The target was an MmcQ/YjbR family DNA-binding protein from Bacteroidota.

Target sequence: MDIEILRSICLSFPAVTEEVKWGNDLCFCVGEKMFCVTSLEPPHTFSFKVTDAKFDELSGSEGFKPAPYLARAKWVFVADPSKLSRKDLKNYLQQSYDLIKAKITKNNEKISE

Starting minibinder: MARRRRRLRGSEARELREIARELEELLDLLDDRELLEYAVRLARIGQVSPAGMILWALADESDESVEDWEERFREVAREEAQ

This is the structural model for those sequences.
């Protein structure tokens, strides 16, 4: 995976920040909640959030598996990014971003700005 | 060096799926405190990224921030050091 492609897509969404955490994890966040994480070390495998239905579907699919440590929160891990088209990659990352953003709105009952 | 694809051969990708499934089953059985204890132990043996992912999972499953979970993580770490 070319990490710059992943960065380009993630940073194209509104209000996204990126930060390195826990040594070598590049985390893409909206409202201080992560929606995508990758390793700074090649091959830059990555994880993102999906719906419950999509988790069931993708967990058994080629190139995907339940994300280590994050699977209970319905994250999937892409072990072979070459199995993803750029269109699919963009769609999955958009979906993850939307899911996480929706949780921020729920958490921010007093946000008026 | 174009050796990066070899690190994720089919057998290695299958091992990663098996490990994730086993961890998923374990994590599904743990409550928040037990998960924090597990994350503390992972961090103590140098598995800092795995510990961080657990904190993100807790934050994702709750209405609380990862910073809130990091604070609780540190509290548990202090308790286990006593």
């Amino acid at each position: 995976m070319d990490i710059e492609i992943l960065r380009s897509i993630c940073l194209s969404f509104p209000a996204v920040t990126e930060e390195v955490k826990w040594g070598n994890d590049l985390c893409f966040c909206v409202g201080e909640k992560m929606f995508c994480v990758t390793s700074l070390e090649p091959p830059h495998t990555f994880s993102f959030k999906v719906t419950d239905a999509k988790f069931d579907e993708l967990s058994g699919s080629e190139g995907f598996k339940p994300a280590p440590y994050l699977a209970r929160a319905k994250w999937v891990f892409v072990a072979d990014p070459s199995k993803l088209s750029r269109k699919d990659l963009k769609n999955y990352l958009q979906q993850s971003y939307d899911l996480i953003k929706a949780k921020i709105t729920k958490n921010n009952e007093k946000i008026s700005e | 060096m174009a050796r990066r694809r070899r690190r994720l051969r089919g057998s290695e990708a299958r091992e990663l799926r098996e490990i994730a499934r086993e961890l998923e089953e374990l994590l599904d059985l743990l409550d928040d405190r037990e998960l924090l204890e597990y994350a503390v132990r992972l961090a103590r043996i140098g598995q800092v990224s795995p510990a961080g992912m657990i904190l993100w999972a807790l934050a994702d499953e709750s209405d609380e921030s990862v910073e809130d979970w990091e604070e609780r993580f540190r509290e548990v770490a202090r308790e286990e050091a006593q």

All the structures and binding effects here came from computer prediction, not from laboratory measurement.

## Design 1: L27I

Let's begin in the binder's first helix, with L27I. Leu27 rested against the target's Tyr69 and made a backbone hydrogen bond to its Arg72.

Should L27I be adopted, the prediction said, the target would be held more tightly, so this became the best design so far. Ile27 kept the hydrogen bond but now leaned on Arg72. Isoleucine branches closer to the backbone than leucine, and that shape probably suited this spot.

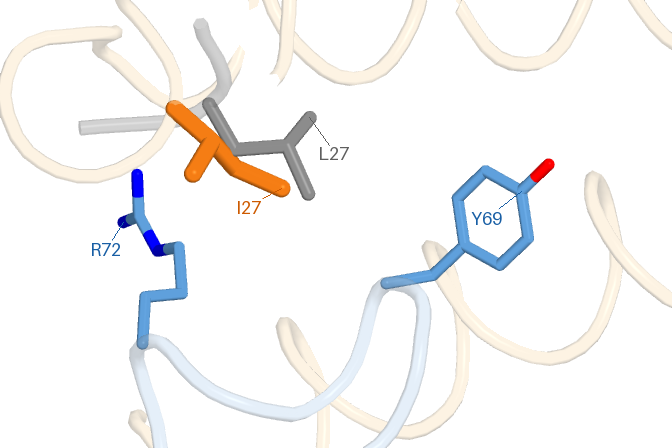
L27I, with the old side chain in gray, the new one in orange, and target residues Tyr69 and Arg72 in blue. Only one of the repeated predictions is pictured each time, with dashes for its possible hydrogen bonds; the discussion ignores those that don't recur across predictions.

## Design 2: D60Y+E61Y+D63Q

In the third helix, binder Asp60 formed a salt bridge with target Lys49, touched Ala73, and hydrogen-bonded to Trp75 and, through backbone, Lys103. Binder Glu61 paired with target Arg72, while Asp63, in a binder loop, had no lasting partner.

This variant was predicted to bind far less strongly than the best design so far, and was dropped. It could not be placed reliably on the target. Trading salt bridges for bulky rings was a likely cause, though no single mutation could be blamed.

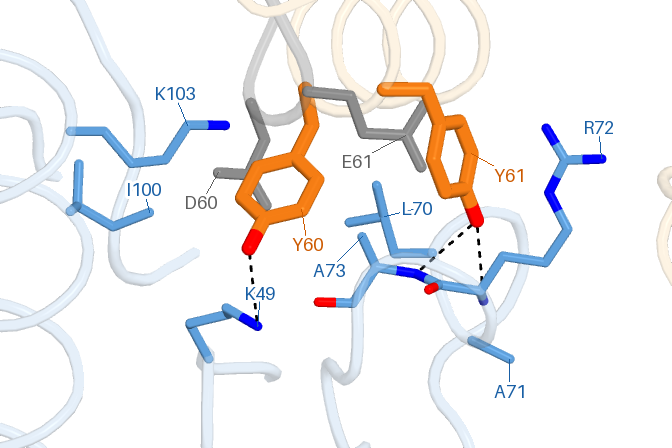
D60Y+E61Y, with target residues including Lys49, Arg72 and Lys103.

## Design 3: P50M+I54Y

Earlier in that helix, binder Pro50 and Ile54 both lay against target Tyr69.

With P50M+I54Y, the predicted grip loosened, and the pair was left behind. Both new residues still reached Tyr69, but contacts shifted around target Arg72, which gained a salt bridge to binder Asp28 and lost binder Leu30 and Leu35. The larger side chains may have disturbed the neighbouring fit.

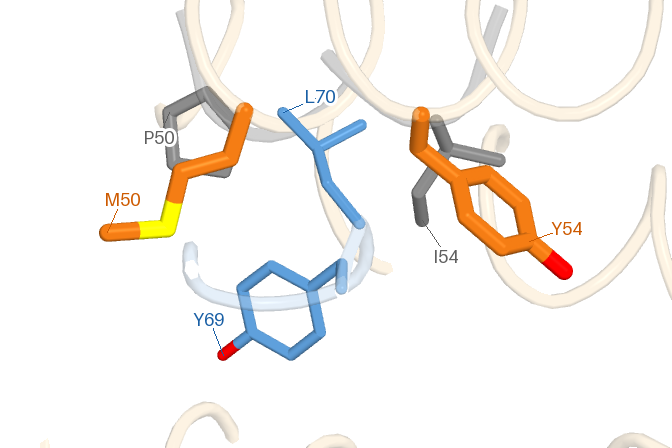
P50M+I54Y beside target Tyr69 and Leu70.

## Design 4: I54V+D63R+E64N

Here binder Ile54, against target Tyr69, was shortened. In the binder's loop, Asp63 had no regular contact, and Glu64 only grazed target Lys33.

Were these mutations adopted, the target was expected to be held about equally tightly, so the best design so far stood. Val54 still met Tyr69, while Arg63 and Asn64 merely brushed target Asn107 and Lys33. Apparently little of importance had changed.

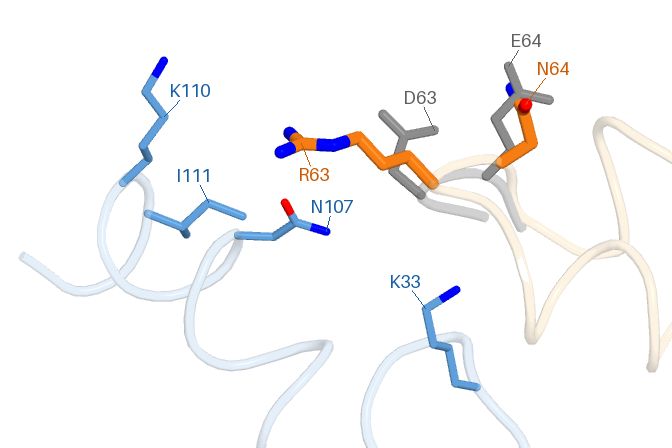
D63R+E64N, with target residues including Lys33 and Asn107.

## Design 5: L42K+D60F+E70L

These mutations spanned three binder helices. Leu42 touched target Tyr69, Asp60 bonded to target Lys49, Trp75 and Lys103, and Glu70 engaged target Lys21 and Trp22.

Predicted binding was far weaker than for the best design so far, and the variant was discarded. No dependable bound structure emerged. Removing acids that faced lysines, and putting a charge into a hydrophobic contact, could each have contributed.

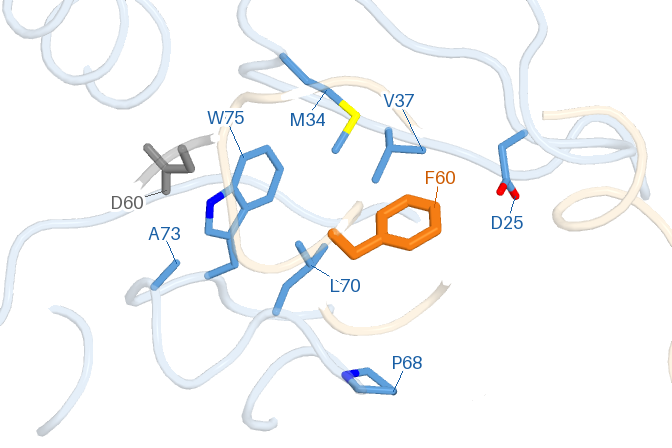
D60F laid onto the earlier design's pose, with target residues including Met34, Leu70 and Trp75.

## Design 6: D28F+W56E

Now consider adding one aromatic residue while removing another. Binder Asp28, in the first helix, hardly reached target Arg72. Binder Trp56, in the third, lay across target Lys21, Cys27, Cys29 and Met34.

The modelled grip of D28F+W56E tightened, and both mutations were carried forward. Phe28 settled against target Phe55, Ala71 and Arg72. Glu56 formed a salt bridge with target Lys21 and touched Trp22 and Met34. Binder Glu67 also no longer sat near the like-charged target Glu32. New hydrophobic contact and better charge matching plausibly helped, but their shares could not be separated.

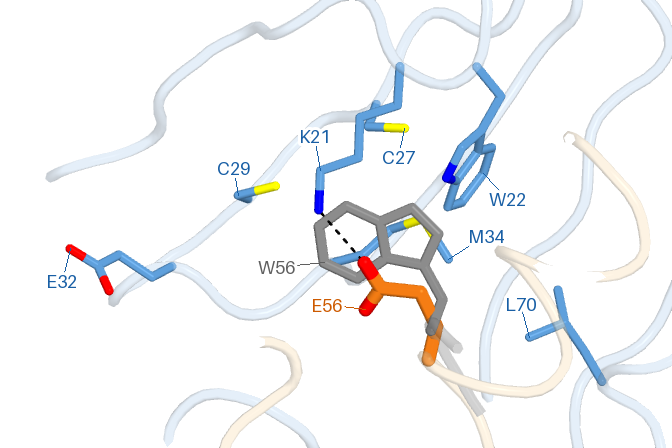
W56E among target residues including Lys21, Trp22 and Met34.

## Design 7: M53H+D60E

Binder Met53 sat among target Trp22, Val37 and Leu70. Two turns along, Asp60 still bonded to target Lys49, Trp75 and Lys103.

With M53H+D60E adopted, the target would be held more tightly, according to the prediction, and this became the best design so far. His53 stayed against Trp22 and Leu70 and added a hydrogen bond to target Asp25, while Glu60 preserved the bonds of the shorter acid. Histidine offers both a flat surface and polar nitrogens, which may have suited this mixed patch, although glutamate's longer reach could also have mattered.

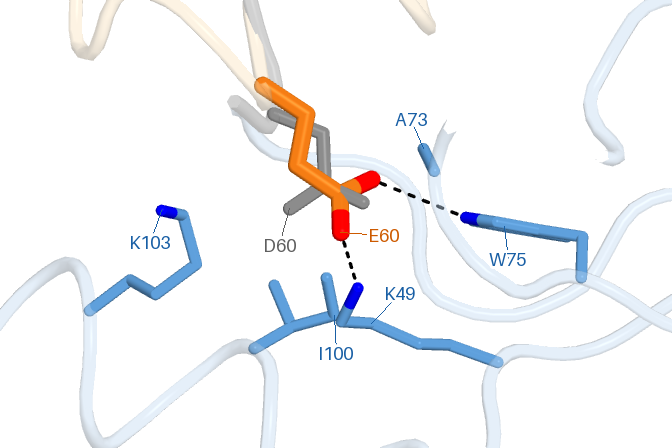
D60E, with target residues including Lys49, Trp75 and Lys103.

## Design 8: L42Y+G52F+E64W

Each of these mutations introduced an aromatic side chain. Binder Leu42 had contacted target Tyr69, while Gly52 and Glu64 had only skimmed target Trp22 and Lys33, respectively.

The variant was computed to bind far less strongly than the best design so far, and went no further. Its position on the target was uncertain. Crowding was one possibility, particularly where a ring replaced glycine beside Trp22.

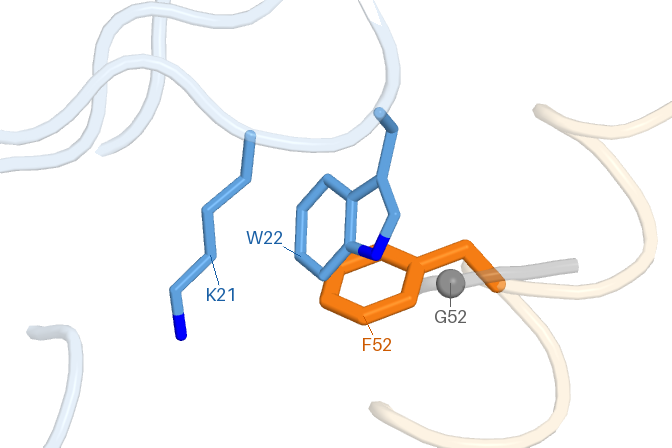
G52F laid onto the earlier design's pose, beside target Lys21 and Trp22.

## Design 9: A20E+L26R+E61V

In the binder's first helix, Ala20 just reached target Tyr69, and Leu26 had no consistent contact. Binder Glu61 made a salt bridge with target Arg72.

The predicted grip tightened, and all three mutations were kept. Glu20 hydrogen-bonded to Tyr69, Val61 nestled against target Arg72 and Ala73, and Arg26 found no stable partner. Binder Ile27 also picked up target Ala71. So the salt bridge at position 61 was dispensable in this combination, perhaps because the new contacts repaid its loss.

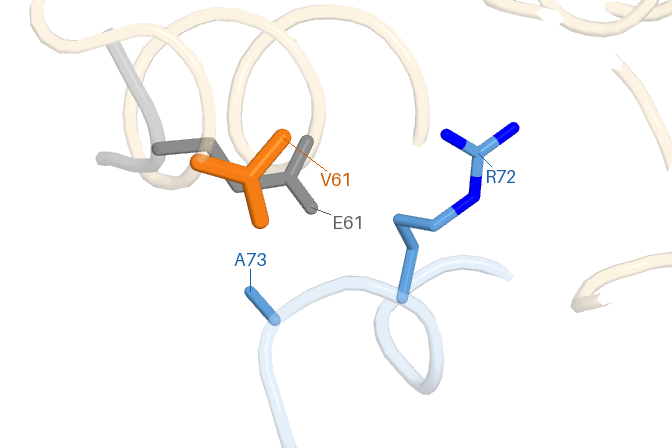
E61V beside target Arg72 and Ala73.

## Design 10: L23Y+H53L

Binder Leu23 leaned on target Tyr69. Binder His53 touched target Trp22, Val37, Tyr69 and Leu70, and hydrogen-bonded to Asp25.

Computed binding fell far below that of the best design so far, and neither mutation stayed. Tyr23 made no sustained contact. Leu53 kept most of the packing but lost Val37 and the bond to Asp25. Binder Glu24 and Tyr38 now reached Tyr69, seemingly without making up for those losses.

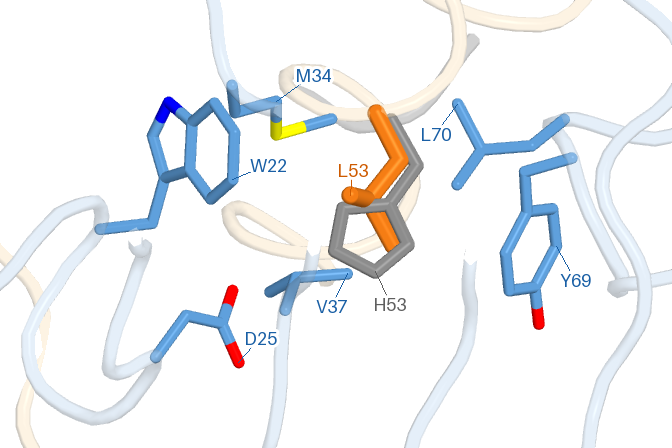
H53L among target residues including Trp22, Asp25, Val37 and Leu70.

## Design 11: L23E+F28M

Both positions lay in the binder's first helix, where Leu23 met target Tyr69 and Phe28 covered target Phe55, Ala71 and Arg72.

Should L23E+F28M be adopted, the target was predicted to be held more weakly, so it was set aside. Glu23 gained a hydrogen bond to Tyr69, but binder Glu20 lost its own, and Met28 reached only Arg72. The design appeared to have swapped hydrogen bonds while giving up hydrophobic contact.

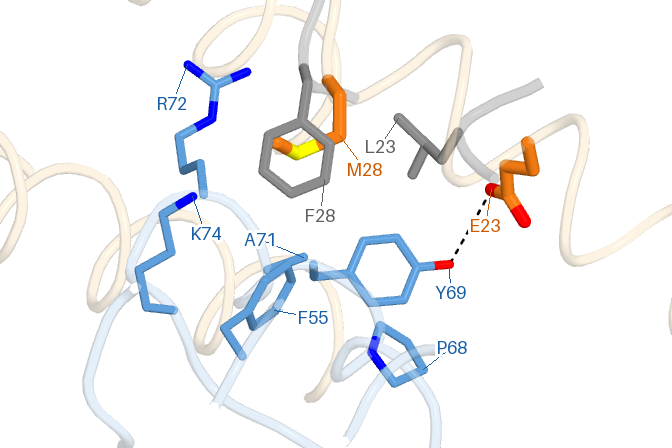
L23E+F28M, with target residues including Phe55, Tyr69, Ala71 and Arg72.

## Design 12: L30W+D32A+E60L

Target Arg72 had a backbone hydrogen bond with binder Leu30, in a loop, and a salt bridge with binder Asp32, in the second helix. Binder Glu60 engaged target Lys49, Ala73, Trp75 and Lys103.

The modelled grip loosened greatly, and the best design so far remained. The binder shifted: Trp30 lay against Arg72, Ala32 lost contact, and Leu60 touched target Lys33 and Trp75 without the former polar bonds. Binder Phe28 also left target Phe55 and Ala71. The lost salt bridges had probably helped keep the binder in register.

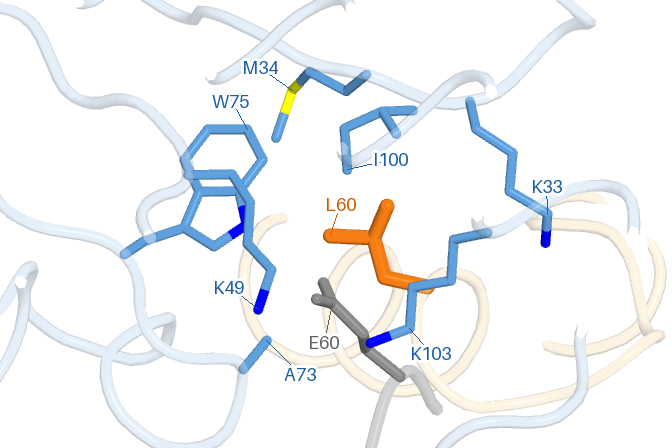
E60L, with target residues including Lys33, Lys49 and Trp75.

## Design 13: L42M+P50R

Binder Leu42 and Pro50 approached target Tyr69 from the second and third helices.

The L42M+P50R variant was predicted to bind far less strongly than the best design so far, and was rejected. Yet both new residues still touched Tyr69, and Arg50 even added a hydrogen bond to it. The contacts did not explain this result.

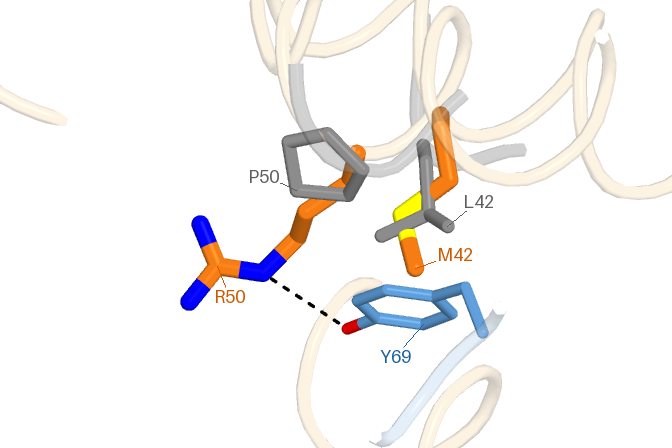
L42M+P50R around target Tyr69.

## Design 14: S49N+G52L

In the third helix, binder Ser49 hydrogen-bonded to target Asp25, and binder Gly52 sat at the edge of target Trp22.

Were S49N+G52L adopted, the expected hold would be far weaker, so it was not kept. Asn49 bonded to Asp25 and the backbone of Trp22, and both new side chains pressed against that tryptophan. However, binder Val48 lost Trp22, binder His53 lost target Tyr69, and binder Glu56 lost its salt bridge to target Lys21. The added bulk may have displaced more useful contacts.

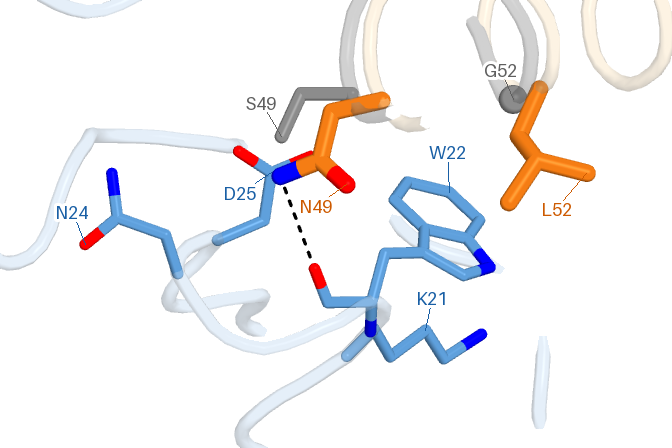
S49N+G52L beside target Lys21, Trp22, Asn24 and Asp25.

## Design 15: F28Y+H53L+I54R

Binder Phe28 rested on target Phe55, Ala71 and Arg72. Binder His53 linked target Asp25 with the nearby hydrophobic patch, and binder Ile54 adjoined target Tyr69.

The computed grip loosened sharply, and the design was dropped. No trustworthy arrangement of the complex was found. Leucine could not supply histidine's hydrogen bond, and arginine may have fitted poorly beside Tyr69, but the individual effects remained unknown.

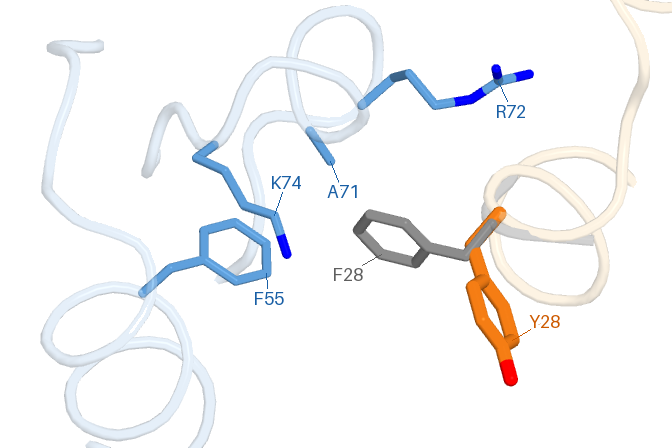
F28Y laid onto the earlier design's pose, with target Phe55, Ala71, Arg72 and Lys74.

## Design 16: L23V+F28I+I54R

Binder Leu23 and Ile54 both bordered target Tyr69, while binder Phe28 spanned target Phe55, Ala71 and Arg72.

Predicted binding was far weaker than for the best design so far, which stayed in place. This variant also lacked a reliable placement. Sharing I54R with the previous design made that mutation a suspect, although the smaller side chains at 23 and 28 could have cost packing too.

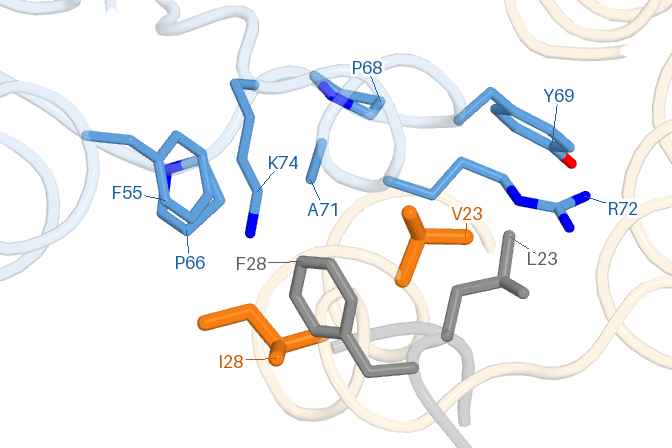
L23V+F28I, with target residues including Phe55, Tyr69, Ala71 and Arg72.

## What the predictions favored

The overall best was design 9, carrying A20E+L26R+L27I+D28F+M53H+W56E+D60E+E61V. It was predicted to bind far better than the starting design, with a confidently modelled interface.

Final sequence: MARRRRRLRGSEARELREIERELEERIFLLDDRELLEYAVRLARIGQVSPAGHILEALAEVSDESVEDWEERFREVAREEAQ

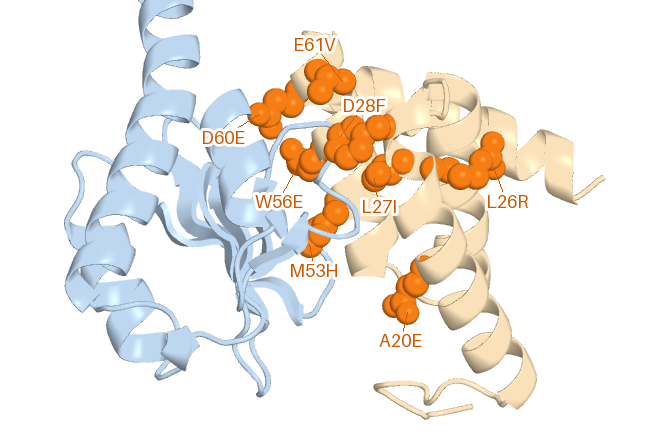
The final complex, with the target in pale blue, the binder in pale orange, and side chains that differ from the start as orange spheres.

So what did this target want? Most mutations came in groups, so these preferences were inferred. Along the binder's third helix, the predictions favored an acid at 60 for target Lys49 and Trp75, glutamate at 56 for target Lys21, and histidine at 53 to combine packing with a bond to target Asp25. Near target Trp22, they favored keeping binder Ser49 and Gly52 small.

Around target Tyr69, they favored the binder's nonpolar Leu23, Ile27, Leu42, Pro50 and Ile54, with valine apparently tolerated at 54 and Glu20 supplying a hydrogen bond. Around target Arg72, they favored binder Asp32 for charge, Val61 for packing, and Phe28 extending to target Phe55 and Ala71.

They argued against a hydrophobic residue at binder position 60, added bulk at 49 and 52, and long, positively charged or aromatic replacements at 42, 50 and 54. The favored designs added contacts while preserving the close fit around target Tyr69 and the acid facing target Lys49.